The starting design was a 63-residue helical minibinder set against peroxiredoxin-5 from Glossina, the tsetse fly.

Target sequence: MAKVGDRLPSMALFEDSLQNEINIRELTSNKKTIIFGVHGAFTPDCSKIHLPGFVVSANYLKSILNVHEIICISVNDPFVMSVWGEEHGAGGRIRMLADPSGDFVQVLDLAMNLPALGGLRSKRFSMIVGDTKVLKLNVEPDGTELGCSLAQNIVKSGIN

Starting binder: QKYYFMTLEELKEFLEQYPSYKETMKLNKDFYRQILEDYKKKSSDVSDEEFEEMKKFYDEILQ

Predicted structure:
């Protein structure tokens, strides 16, 4: 179960292609990082509200929270994540990382079953990670609301 | 600290490339207005004239 103080697992996620493996523990070492999870690429509320909030505010968030990277995680393949990021102008703002097996979100107890989306998916969440450790974690109560995990709410909780 | 949010030119270019974001930003007006206010408070490099131009543009797109 993910909670404040936990260290992220040493696990591979994928960016842009199957050859671009990113170890999430290594990526977050010696950095302050925002990570947010969505139900799936191209799904309506993720595409209309959750991802766009982070994309438009990316420079603001990096500046005011002293964050190096902002990462979107979804249970999708990296090709789908790449095209979804392109459609939303994520380049240079949000890194689009795939968890195609769902193993990362499942290890963190951030997975949920959404049969209409094909099965195992991520809950909606946002977190601040410092040097691989979870500093702040916002998980939607039912996993699907558009509330505490949104960009505006990470600002309120992470100013200091 | 020089990148609190997109510069006015960057925002105009972004919305030209991704015009659906105008509707997206309207769905969350209070957040974007807060970003603009934080930009004003925390940026020593922006003149009053530049800020008023930014505010005018935000008012236009956020109606």

The binder lay along the target helix carrying Pro52, Val56 and Tyr60. Its Tyr21, Met25 and Tyr32 gathered around target Val56, and its Phe5, Ile35 and Asp38 around target Tyr60. On one flank binder Tyr18 rested on target Glu87, His88 and Gly89, and on the other binder Phe31 met target Ser57, Ala151 and Gln152. All structures and outcomes here were computed, not measured. Each design was made from the best one so far, the baseline, and compared with it.

In the first design, p.Phe31Pro lowered predicted binding sharply. The phenyl ring had bridged target Ser57 and the Ala151 region, and with proline the binder could not be placed reliably. Proline has little reach and no backbone NH, so it probably both vacated the site and disturbed the binder's third helix.

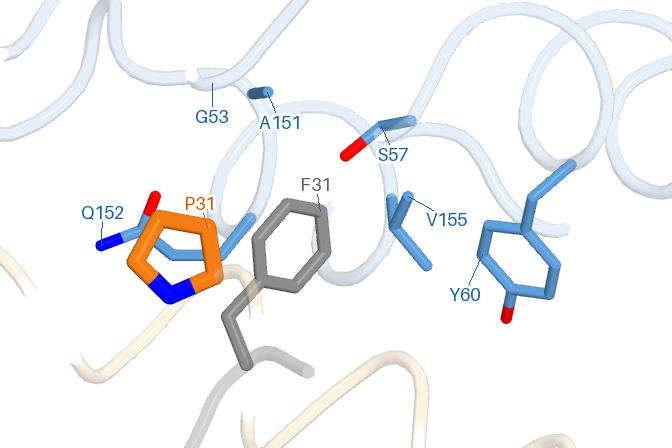
The p.Phe31Pro swap, old side chain gray and new orange, with target residues including Ser57, Ala151 and Gln152 in blue. Throughout, dashed lines are the polar contacts of just the one model drawn; the discussion ignores those that don't recur across predictions.

With p.Phe14Tyr + p.Phe31Trp, the binder was expected to bind less tightly. Its Phe14 had lain against target Val55 and Arg93, and its Phe31 against Ser57, Ala151 and Gln152. No dependable pose emerged, leaving it open whether the added hydroxyl, the bulkier indole or both did the harm.

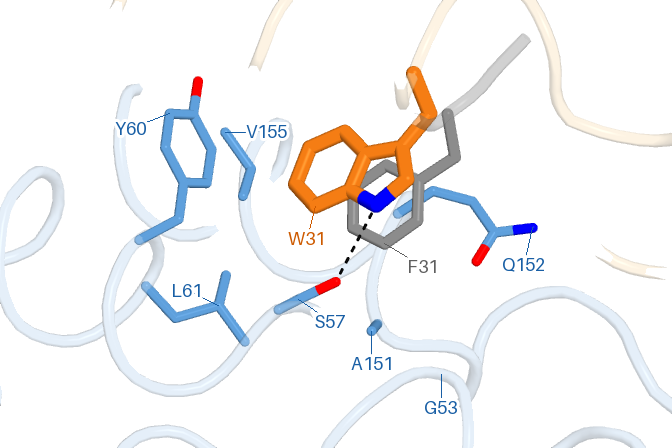
The p.Phe31Trp swap near target Ser57, Ala151 and Gln152.

The bottom line on p.Tyr3Pro + p.Tyr4Lys was essentially unaffected predicted binding. Binder Pro3 reached target Lys62, where tyrosine had only grazed the nearby surface, and the backbone hydrogen bond from position 4 moved from target Tyr60 to Asn59. This loop seemed adaptable, but neither swap was kept.

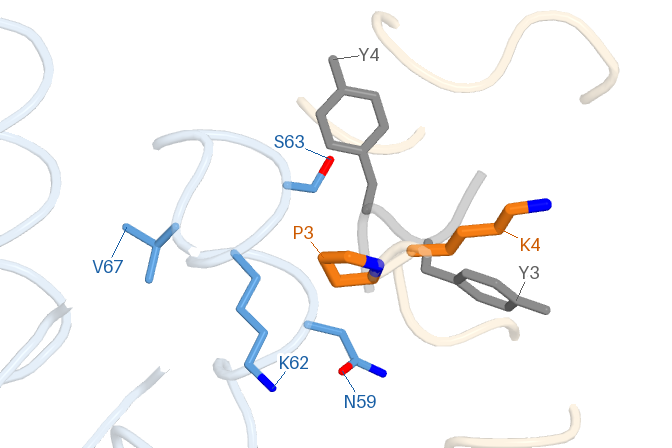
The p.Tyr3Pro + p.Tyr4Lys swaps near target Asn59, Lys62 and Ser63, with the old binder overlaid on the new pose.

With p.Met6Tyr, the binder's modelled hold on the target was about the same. Methionine had skimmed target Val56, Asn59 and Arg93, whereas tyrosine settled against them and hydrogen-bonded to Arg93 and the Val55 backbone. The richer contacts brought no clear benefit, and methionine stayed.

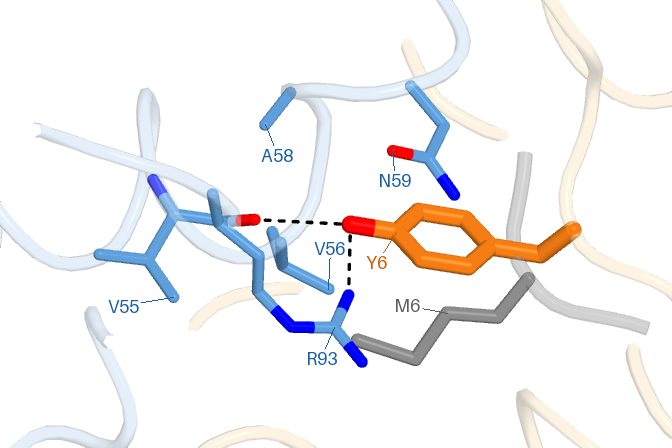
The p.Met6Tyr swap near target Val55, Val56, Asn59 and Arg93.

In the second helix, p.Tyr21Met kept predicted binding steady. Methionine covered target Pro52, Val55, Val56 and His88 as tyrosine had, but gave up the hydrogen bond to the His88 backbone. Flexible nonpolar packing may have offset that loss. The baseline did not change.

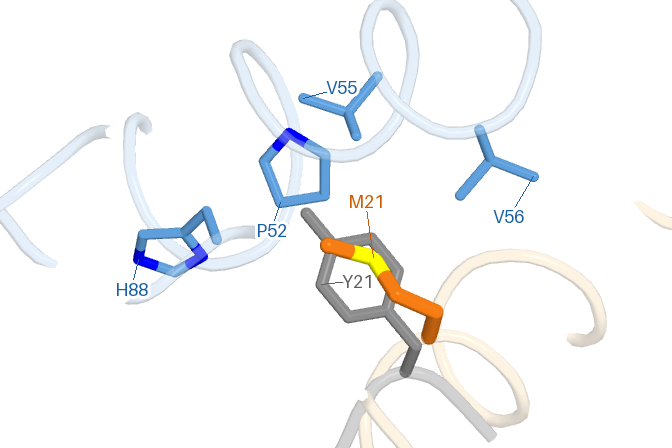
The p.Tyr21Met swap among target Pro52, Val55, Val56 and His88.

With p.Tyr21His, the binder was expected to bind more tightly. Histidine retained tyrosine's contact with target Pro52 and Val56 and its bond to the His88 backbone, though it packed less widely. The smaller ring perhaps made that bond with an easier fit. This design became the baseline.

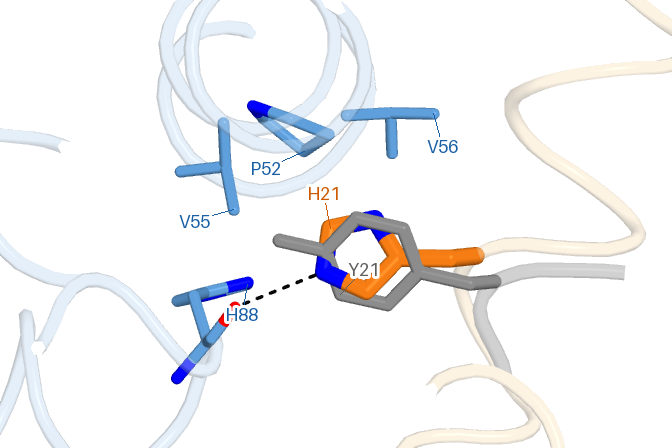
The p.Tyr21His swap among target Pro52, Val55, Val56 and His88.

For p.His21Asn + p.Ile35Leu, the prediction was much poorer binding. Binder Asn21 touched only target Val56, losing Pro52 and the His88 bond, while Leu35 met target Ser57 and Tyr60 as isoleucine had. The visible loss was at position 21, but this design alone could not divide the blame.

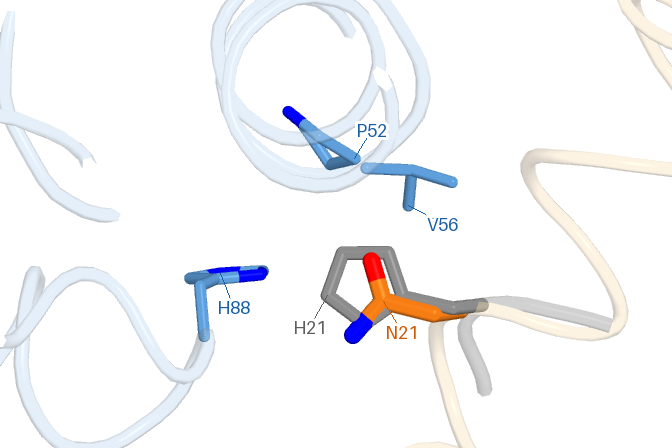
The p.His21Asn swap near target Pro52, Val56 and His88.

With p.Ile35Leu alone, the modelled hold loosened. Both isomers lay against target Ser57 and Tyr60, so the contacts did not explain it, although isoleucine's branching may have fitted better. The milder drop suggested that binder Asn21 had added to the damage in the paired design.

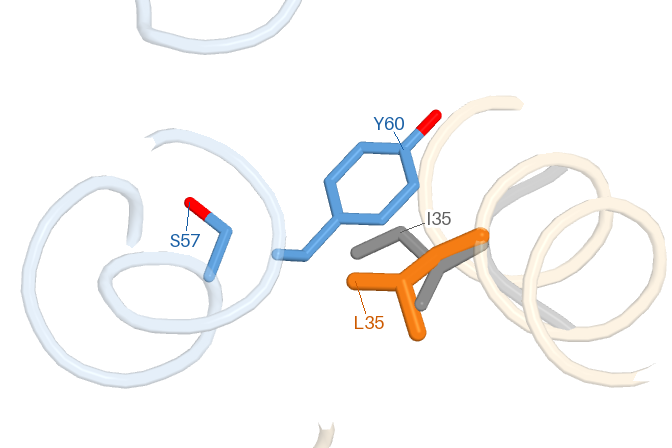
The p.Ile35Leu swap beside target Ser57 and Tyr60.

Next, p.Phe5Thr + p.Ile35Trp lowered predicted binding greatly. Both original residues had leaned on target Tyr60, and the variant found no trustworthy pose. Removing a ring from one neighbour of that tyrosine and enlarging another could each have spoiled the fit.

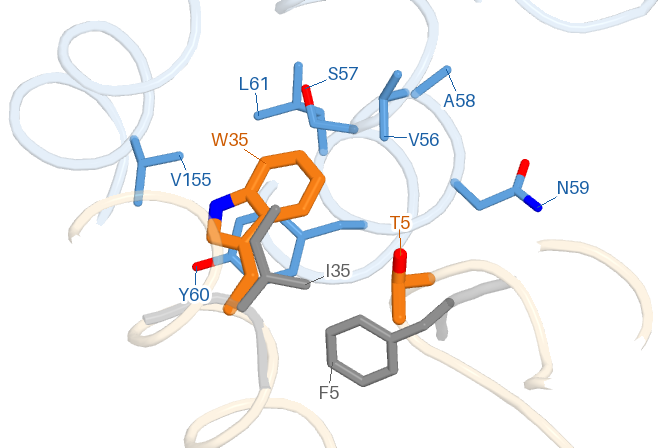
The p.Phe5Thr + p.Ile35Trp swaps around target Val56, Ser57 and Tyr60, with the variant overlaid on the earlier pose.

With p.Ser43Asn + p.Tyr58Leu, the binder was expected to bind more tightly. Neither position made lasting contact with the target, before or after. Elsewhere, binder Tyr3 gained target Ser63 and Ile64, and Tyr4 shifted its packing from Ser63 to Asn59, while binder Tyr18 and Lys42 left target Glu87 and Ile64, respectively. The benefit was presumably indirect, through the binder's own fold, and could not be assigned to either swap. Both joined His21 in the baseline.

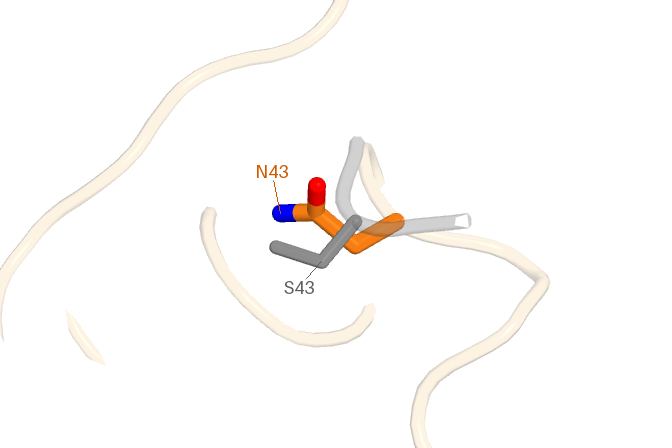
The p.Ser43Asn swap, with no target residue near enough to draw.

The verdict on p.His21Asn alone was poorer predicted binding. This time asparagine kept the bond to the target His88 backbone, but it lost histidine's packing on Pro52 and His88. Binder Phe5 and Ile35 also slipped off target Tyr60 and Ser57, respectively. Given that methionine had been tolerated, the hydrogen bond seemed insufficient without a side chain that covered Pro52.

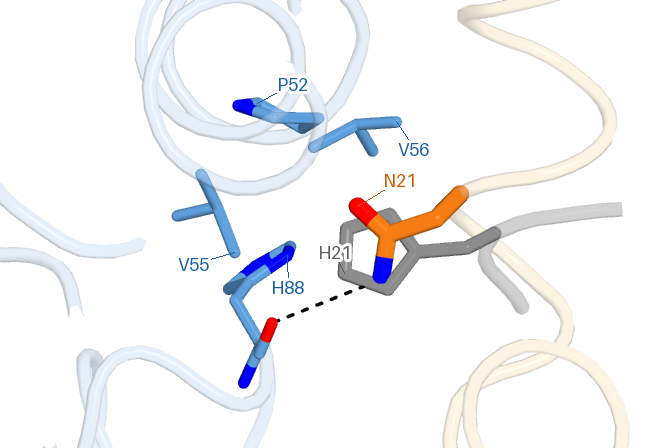
The p.His21Asn swap among target Pro52, Val55, Val56 and His88.

With p.Phe31Ser, the computed hold loosened markedly. Serine touched and hydrogen-bonded to target Gln152 but no longer reached Ser57 or Ala151, and binder Ile35 lost target Ser57 too. A small polar group was apparently a poor substitute for nonpolar bulk between these target helices.

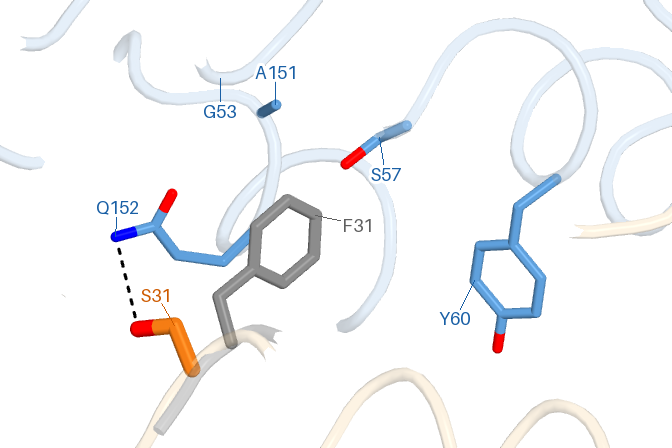
The p.Phe31Ser swap near target Ser57, Ala151 and Gln152.

Back in the N-terminal loop, p.Tyr4Lys kept predicted binding about level. Lysine preserved the contact with target Asn59 and the backbone hydrogen bond to Ser63, though not the one to Tyr60. Bonding through the main chain may explain why the side chain mattered little. Tyrosine was retained.

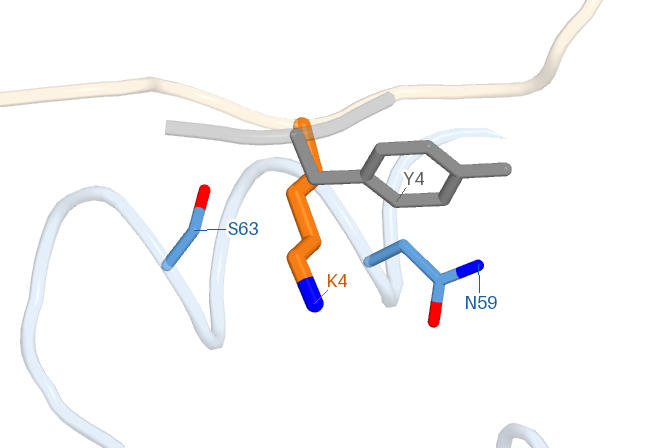
The p.Tyr4Lys swap beside target Asn59 and Ser63.

With p.Tyr18Lys, the binder was expected to bind far less tightly. Tyrosine had covered target His88 and Gly89. Lysine kept His88 and formed a salt bridge with Glu87 but left Gly89, and binder Phe5 and Phe14 came away from target Tyr60 and Arg93, respectively. Exposed charge pairs, including a new one between binder Glu10 and target Arg93, seemingly could not replace the ring's packing.

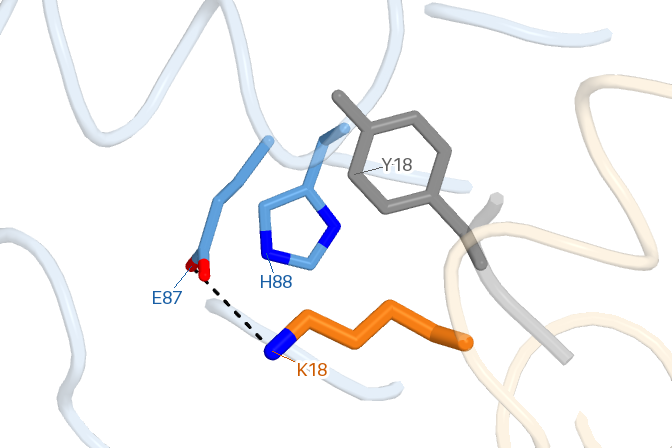
The p.Tyr18Lys swap by target Glu87 and His88, with the old binder overlaid on the new pose.

The bottom line on p.Tyr32Ser was much poorer predicted binding. Tyrosine had pressed against target Val56, whereas serine made no persistent contact, and binder Phe5 lost that valine as well. New contacts appeared elsewhere, but uncovering this central hydrophobic residue probably outweighed them.

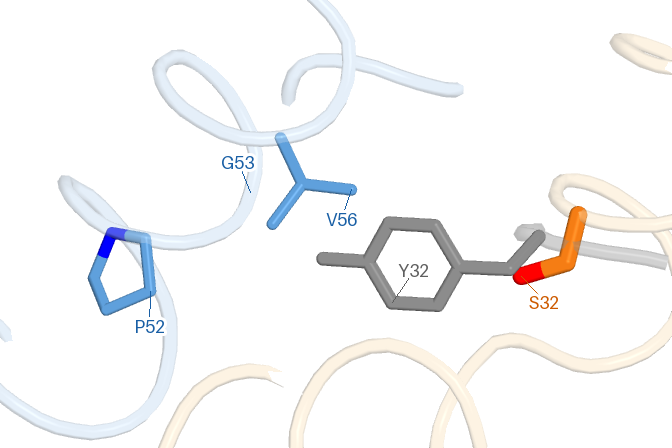
The p.Tyr32Ser swap near target Pro52, Gly53 and Val56.

With p.Thr24Val, the modelled hold weakened. Valine stayed on target Pro52 but exchanged Lys48 for Ile49, and binder Ile35 lost target Ser57. Because threonine and valine are close in shape, the hydroxyl may have been better suited to this partly polar edge.

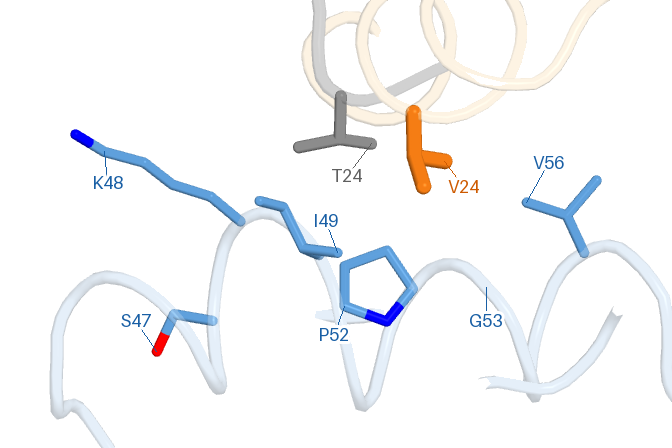
The p.Thr24Val swap near target Lys48, Ile49 and Pro52.

In the loop after the first helix, p.Tyr18Gln lowered predicted binding. Glutamine held on to target His88 but not Gly89. With no change in charge, the result pointed to the value of a broad, flat ring lying over the glycine.

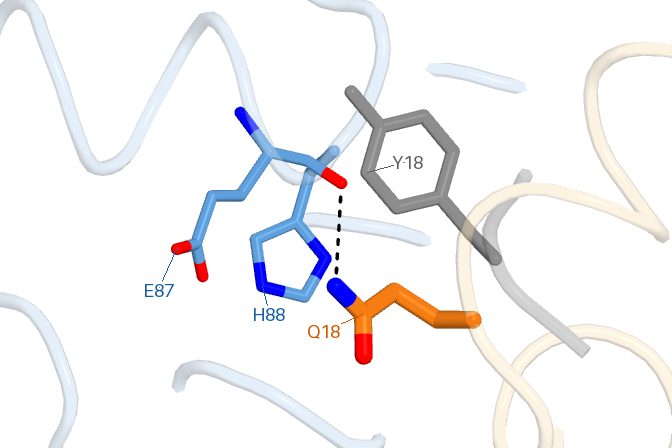
The p.Tyr18Gln swap by target Glu87 and His88, with the old binder overlaid on the new pose.

With p.Tyr18Glu, the binder was expected to bind much less tightly. Glutamate likewise kept target His88 and lost Gly89, and it brought a negative charge close to Glu87. Binder Phe5 and Phe14 shifted as they had with lysine. Repulsion probably contributed, although either charge had fared worse here than neutral glutamine.

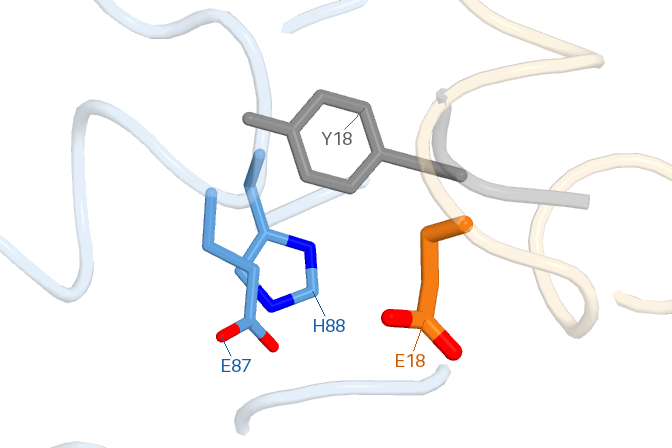
The p.Tyr18Glu swap by target Glu87 and His88, with the old binder overlaid on the new pose.

For p.Phe31Leu, the prediction was improved binding. Leucine kept the ring's contacts with target Ser57, Ala151 and Gln152 and added Gly53. Binder Asn28 gained a hydrogen bond to the target Ile49 backbone and Lys42 returned to target Ile64, while binder Tyr3 and Tyr4 gave up some contacts. A compact hydrophobic side chain perhaps let the helix seat more closely, and the swap was kept.

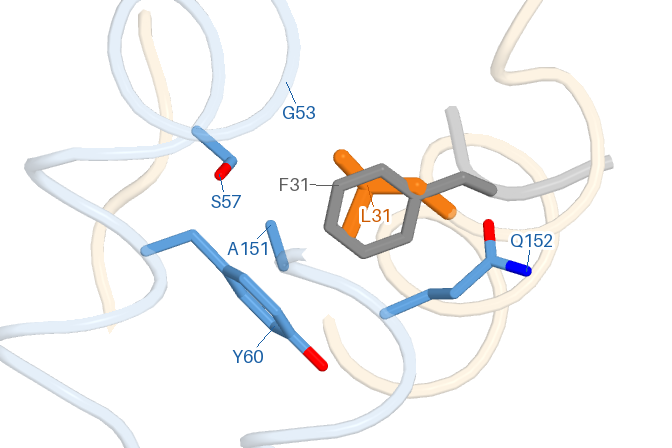
The p.Phe31Leu swap among target Gly53, Ser57, Ala151 and Gln152.

That design, carrying p.Tyr21His + p.Phe31Leu + p.Ser43Asn + p.Tyr58Leu, was the best overall. It had a confidently modelled interface and was predicted to bind far better than the start.

Final binder: QKYYFMTLEELKEFLEQYPSHKETMKLNKDLYRQILEDYKKKNSDVSDEEFEEMKKFLDEILQ

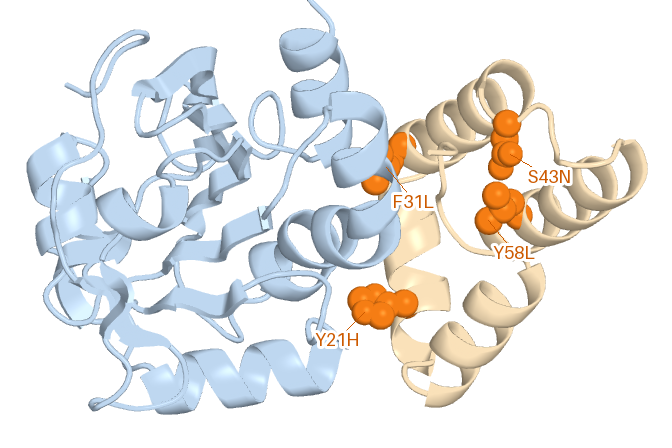
The final complex, target pale blue and binder pale orange, with side chains that differ from the start as orange spheres.

Taken together, the predictions favored close packing along target Pro52, Val56 and Tyr60. On the binder, that meant histidine at 21 to cover target Pro52 and bond to the His88 backbone, tyrosine at 32 over target Val56, isoleucine rather than leucine at 35 against target Tyr60, and threonine rather than valine at 24. On the flanks, they favored a neutral aromatic ring at 18 over target His88 and Gly89, and a medium-sized hydrophobic residue at 31 between target Gly53 and Ala151. Binder positions 3, 4 and 6 tolerated the swaps tried, and Asn43 with Leu58 helped as a pair from outside the interface. The changes to avoid were a charge at 18, asparagine at 21, proline at 31 and serine at 31 or 32, and more generally giving up packed surface in return for a new hydrogen bond or salt bridge.